The target is the transcription factor aig1 from Lamiales, or possibly one domain of it: METKTVVSEAKAAAALKSHSEAERRRRERINAHLDTLRGLVPSNEKMDKATLLAQVVSELKRLKKTTTQATKGLHIPSYTDEVQVDTDGPFLLRASLCCEYRPGLVSNVRRAISDDLIHAQLLKCEVSTLGGRVKIVFLISAGGEGNAEVISSSVRAALSDVLDKVSASAEYDEQLFSPQNRRRFSCSES

The starting design is a 66-residue minibinder: MPYVDLDPADLGRAVDALVAALVRGDEVPESAFRASPDVRVRYRSVPLSPDVRLRTLSLDFLPRRR

This is the structural model for those sequences.
């Protein structure tokens, strides 16, 4: 009786301790982010959390407005991987890729769409960098009415394939640096 | 010379090297592409914060000369 009660109470206490420790780790992660934010805004280090977040929001709104004005006509990389392909009139398409920079990215993109450019003309390419993020935007003349839709579908697929390779390379690099990973995927094979 | 048919491997490697320099935060001189008759290169750098800059490399592919 007492032994069963003691074991049941110890199991319940262990579960509460586990929940409490998980909550503590969550709070520590949040506080680390808040400390990072304090270093990013020109403000008093003694700001409470609510005042800090209000200052961060205000600074973000200011930066967004200033950046929009200063970067009018430019393309800003986001931290989210994406492919967009849109037509701009009956003869033009605009295609974009946003991802983390990897060596050889531009060459891979060019090679991936080279077949699509046989019947089209590349007019402009803009490459924007923000930290390690890159956005590549192409303006392509399709050469004839209706061709923009066909080329758009093919370009979208080609750029999506490049994104998949970038994601796989990041996973490969992580696996390569793992102490237990001895797979045959190495740069020496290329 | 068919300049609209630039060797994509050489151009791609040159642009990729420039983009790598931009990502590292190196200055990219405009002269890096001034010797190419088929491509006009423009460079722009916009500060977003004291530590963060948006860097843009624009390539205009020029029409074939007569």
């Amino acid at each position: 009786m007492e032994t069963k009660t003691v074991v049941s109470e110890a199991k319940a206490a262990a579960a509460l301790k586990s929940h409490s420790e998980a909550e503590r780790r969550r709070r520590e992660r949040i506080n680390a982010h808040l400390d990072t934010l304090r270093g990013l805004v020109p403000s008093n280090e003694k700001m409470d959390k609510a005042t800090l977040l209000a200052q961060v929001v205000s600074e973000l709104k200011r930066l967004k407005k200033t950046t929009t004005q200063a970067t009018k006509g430019l393309h800003i990389p986001s931290y989210t991987d994406e492919v967009q392909v849109d037509t701009d009139g009956p003869f033009l398409l605009r295609a974009s890729l946003c991802c983390e920079y990897r060596p050889g990215l531009v060459s891979n993109v060019r090679r991936a769409i080279s077949d699509d450019l046989i019947h089209a003309q590349l007019l402009k390419c803009e490459v924007s960098t923000l930290g390690g993020r890159v956005k590549i935007v192409f303006l392509i003349s399709a050469g004839g009415e209706g061709n923009a839709e066909v080329i758009s579908s093919s370009v979208r697929a080609a750029l999506s394939d490049v994104l998949d390779k970038v994601s796989a390379s990041a996973e490969y690099d992580e696996q390569l640096f793992s102490p237990q990973n001895r797979r045959r995927f190495s740069c020496s094979e290329s | 010379m068919p300049y609209v048919d630039l060797d994509p491997a050489d151009l791609g490697r040159a642009v990729d090297a420039l983009v790598a320099a931009l990502v590292r935060g190196d200055e990219v001189p405009e002269s890096a592409f001034r010797a190419s008759p088929d491509v006009r290169v423009r460079y722009r750098s916009v500060p977003l914060s004291p530590d963060v800059r948006l860097r843009t490399l624009s390539l205009d592919f020029l029409p074939r000369r007569r």

The site centres on a target strand running from Q121 to L130, which pairs with the binder's third strand. On one side, the binder's helix meets target Y101 and V106; on the other, its second and third strands meet target T67, A70, T71, L74 and I76. Below, positions up to 66 belong to the binder and higher ones to the target. All structures and outcomes are computed predictions, not laboratory measurements.

The first design combines P8S and L57A. P8 grazes target R110, and L57 shares a backbone hydrogen bond with target V127. Predicted binding is weaker. A57 keeps that bond, but S8 has no steady contact, and D16 loses its bonds to the G104 and L105 backbone. The smaller alanine may leave a packing gap, though either swap could be responsible.

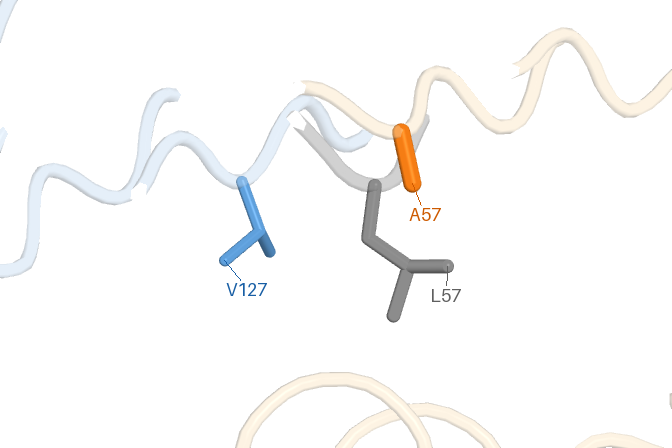
L57A beside target V127, with the old side chain gray, the new one orange and target residues blue. Throughout, dashed lines are the polar contacts of just the one model drawn; a bond that most other predictions lack is treated as absent in the text.

L59R and D60G alter the third strand, where L59 pairs with the backbone of target C125 and D60 brushes L123 and K124. This design is expected to be a far weaker binder. It has no reliable placement on the target. A charge replacing leucine and a flexible glycine could each unsettle the strand.

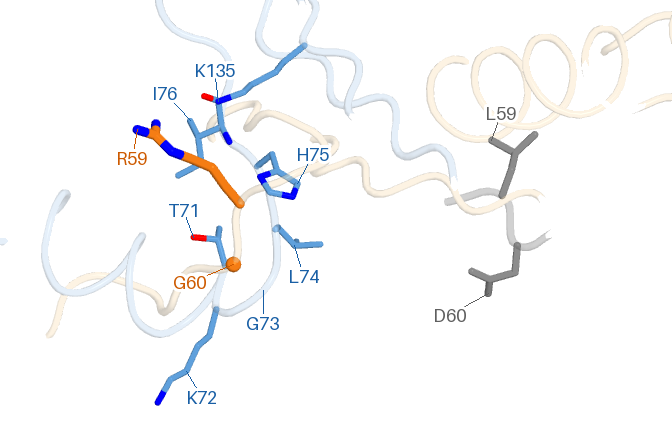
L59R and D60G, laid onto the earlier design's pose, with target residues including T71, L74 and I76.

L57W and D60E enlarge the residue paired with target V127 and the one near K124. The modelled interface deteriorates. Both positions keep their contacts, while L48 slips off target T67. Tryptophan may fit poorly, but the contacts offer little explanation.

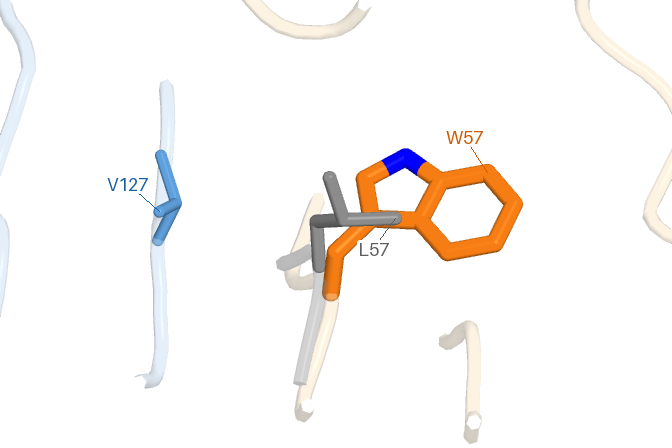
L57W beside target V127.

Next come D16M and R53Y. D16 hydrogen-bonds to target Y101 and the backbone of G104 to V106, while R53 lightly touches T129 and L130. The pair is predicted to impair binding. Y53 remains peripheral, and M16 rests against V106 and R110 without the hydrogen bonds. Losing a carboxylate suited to backbone NH groups is a plausible cause.

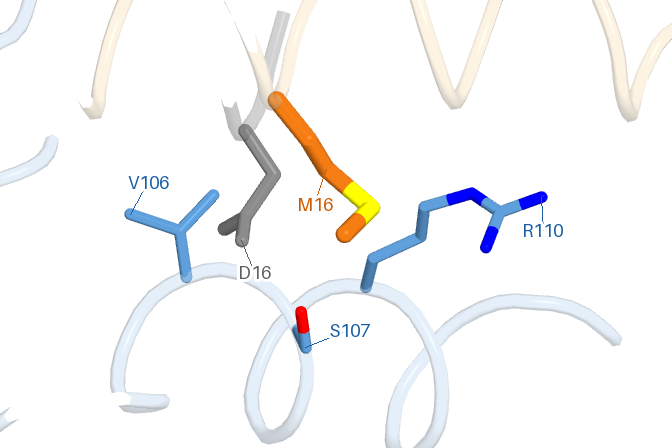
D16M with target V106, S107 and R110, the old binder laid onto the new pose.

P8E puts an acid where proline grazes target R110. Predicted binding is essentially unchanged, and the starting design remains the best so far. E8 forms no salt bridge and hardly reaches the arginine, so its charge probably goes unused.

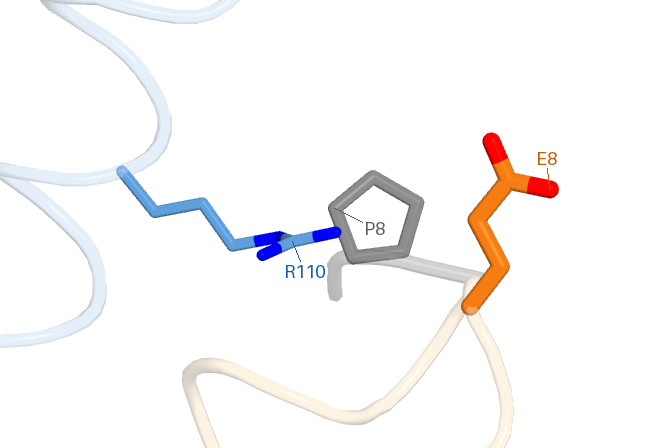
P8E near target R110, the old binder laid onto the new pose.

V52R and S58T change a valine lying against target L130 and a serine hydrogen-bonded to E126. The modelled interface improves, making this the best design so far, and both swaps carry forward. R52 still lies against L130, while T58 keeps the hydrogen bond and also packs against K124. Threonine suits strands and adds a methyl group, which may help, although arginine could share the credit.

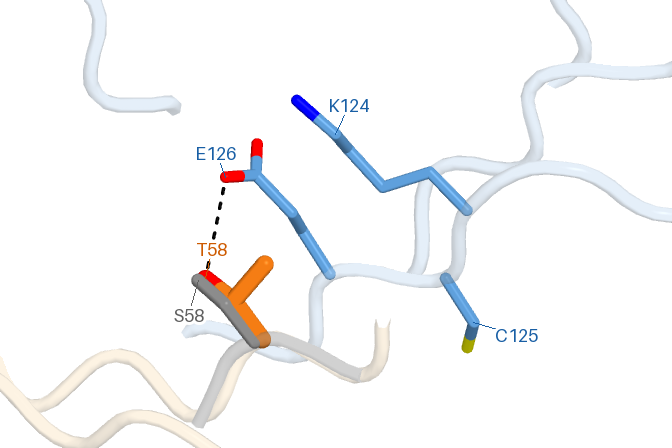
S58T with target K124, C125 and E126.

In the next design, L11E replaces a leucine at the edge of target R110, and L59I changes the partner of C125. It is predicted to bind more weakly. E11 forms a salt bridge with R110, and I59 keeps the backbone bond. Disturbed hydrophobic packing at either position may outweigh the new charge pair.

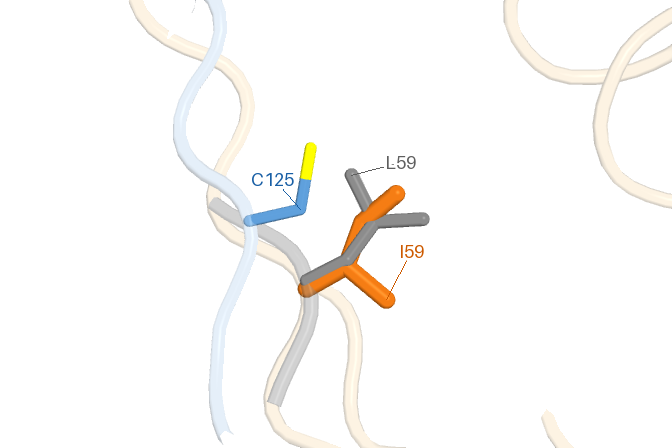
L59I beside target C125.

L57Y comes paired with F61L. L57 bonds to target V127, while F61 covers L122, L123 and K124 and bonds to the L123 backbone. Predicted binding is weaker. The backbone bonds survive, but L61 no longer reaches K124. The loss could reflect reduced coverage there, a poorly fitting tyrosine, or both.

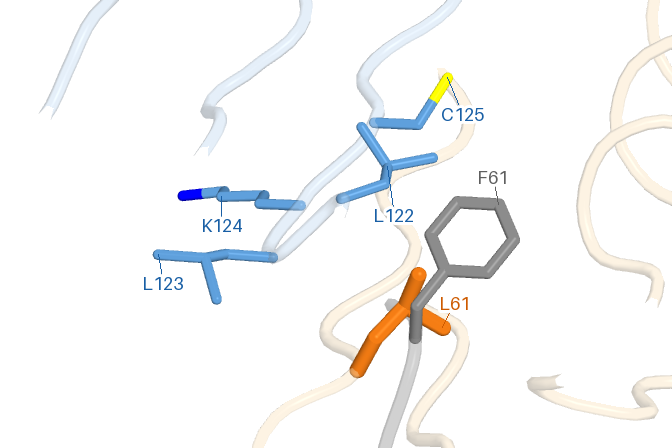
F61L with target L122, L123, K124 and C125.

L48I and L59K replace leucines that meet target L130 and C125, respectively. The modelled interface deteriorates sharply. I48 adds contact with T67 and K59 keeps its backbone bond, so the contacts do not explain the drop. Given the earlier arginine design, a positive charge at 59 is the likelier culprit.

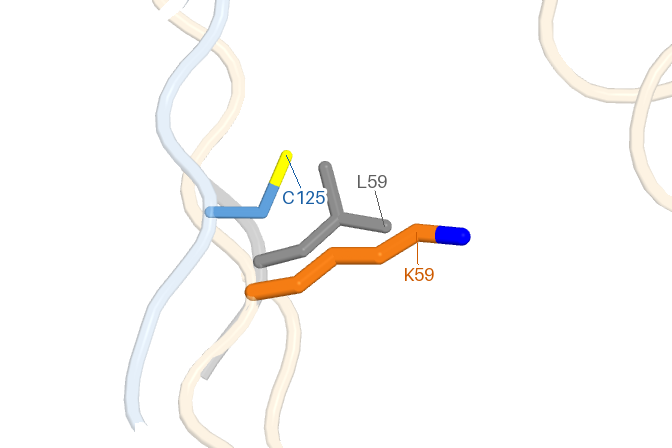
L59K beside target C125.

V19M lengthens a helix residue nestled among target Y101, V106 and V127. The result is expected to be a weaker binder. M19 reaches T129 but gives up V106, suggesting that compact valine fits this hydrophobic patch better.

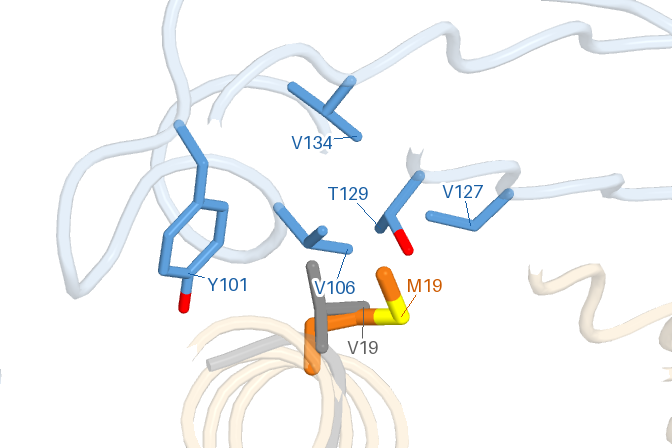
V19M among target Y101, V106, V127 and T129.

V19P changes that same valine, together with F61D at the ring covering target L122 to K124. Predicted binding is much weaker. P19 touches only Y101, and D61 retains only its backbone bond. Proline tends to disrupt helices and aspartate cannot replace aromatic packing, so both probably contribute.

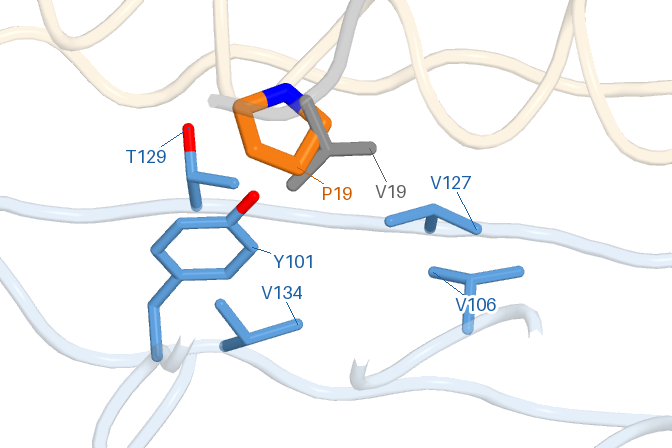
V19P with target Y101, V106 and V127.

L54R and L57M act on a leucine packed against target T71, L74 and I76 and on the partner of V127. Together they are predicted to impair binding severely. M57 keeps its backbone bond, but R54 loses T71, and V46 and T56 lose their packing against A70 and L74. A charge in this largely hydrophobic patch may loosen the surrounding contacts.

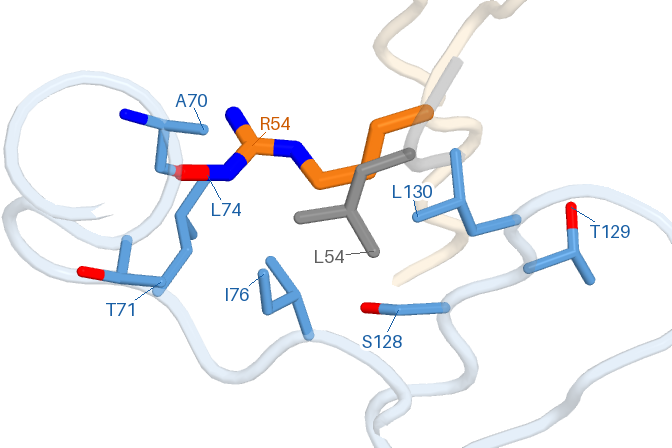
L54R with target A70, T71, L74, I76 and L130.

L22M changes a helix residue that only skims target T129. This design is expected to be a stronger binder and becomes the best so far. M22 now packs against T129, although D16 and A20 lose some contacts. The longer, flexible side chain probably spans a gap that leucine leaves open.

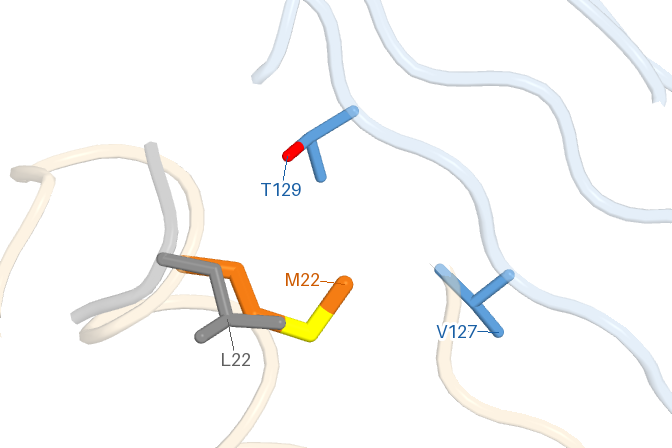
L22M with target V127 and T129.

V23A trims a valine touching target Y101 and T129, while S49A changes a residue with no lasting target contact. Predicted binding is stronger, and both swaps join the best design so far. A23 touches only Y101, and A49 stays clear of the target. The backbone of M22 gains a hydrogen bond to T129, and D16 trades its bonds to S107 for a salt bridge with R110. Alanine at 23 may let the helix settle closer, though an indirect effect of S49A is possible.

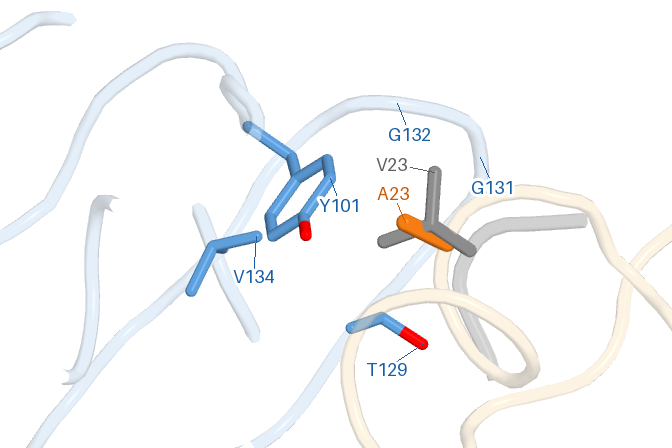
V23A with target Y101, T129 and G131.

L57F alone puts a ring at the position paired with target V127. The design is predicted to bind far more weakly. The backbone bond persists, but the D16 salt bridge, the M22 hydrogen bond and the packing of T58 against E126 disappear. Since smaller, larger and unbranched replacements all appear in poorer designs, leucine's particular shape may hold the binder's helix and strand in position.

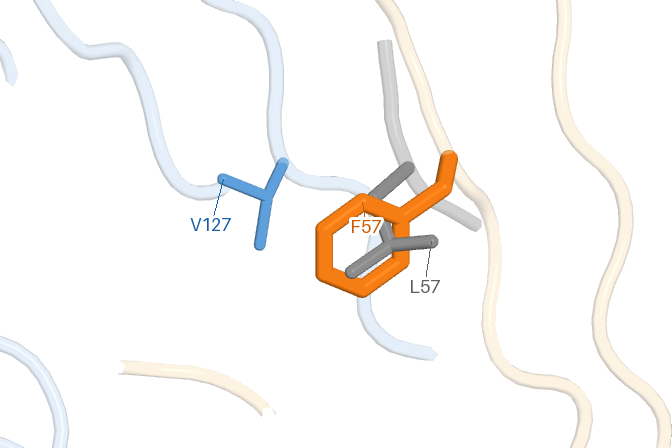
L57F beside target V127.

R44F and L48F alter the second strand, where R44 now barely reaches target L74 and L48 rests on L130. The modelled interface deteriorates. F44 finds no steady contact, F48 spreads onto T67, T71 and I76, and D60 loses a salt bridge with K124. The added bulk may shift the sheet at a cost greater than the extra packing repays.

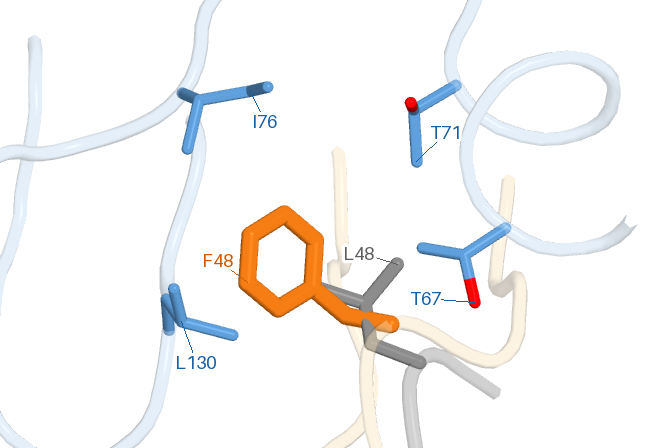
L48F with target T67, T71, I76 and L130.

The best design overall carries L22M, V23A, S49A, V52R and S58T. Its interface is modelled with confidence, and it is expected to be a far stronger binder than the start: MPYVDLDPADLGRAVDALVAAMARGDEVPESAFRASPDVRVRYRSVPLAPDRRLRTLTLDFLPRRR

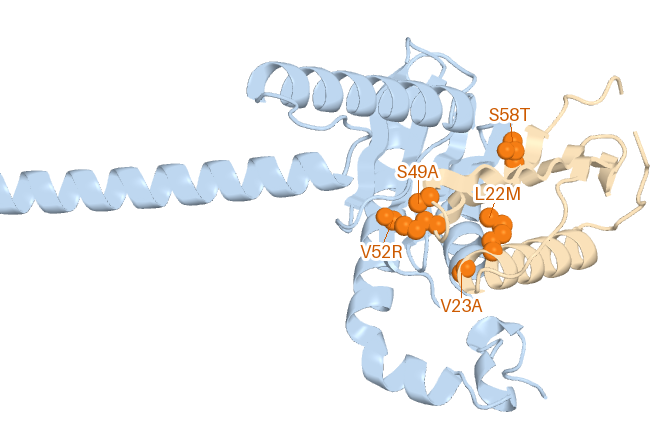
The final complex, with the target pale blue, the binder pale orange and side chains that differ from the start as orange spheres.

The predictions favor a binder that extends the target's sheet, pairing R55, L57, L59 and F61 with the backbone of target T129, V127, C125 and L123. Along this strand they favor leucine at 57 and 59, an aromatic ring at 61, threonine at 58 against target K124 and E126, and aspartate at 60 beside K124. Leucines at 48 and 54 cover target L130, L74 and I76, and arginine at 52 also lies against L130. On the helix, the preferred combination is aspartate at 16 near target R110, compact valine at 19, methionine at 22 against T129 and small alanine at 23 against Y101.

The clearest swaps to avoid are phenylalanine at 57 and methionine at 19, each tested alone. Evidence from paired swaps also argues against positive charges at 54 or 59, proline at 19, glycine at 60 and aspartate at 61. An added contact does not by itself improve predicted binding, which seems to depend more on side chains that let the helix and strand sit against the target together.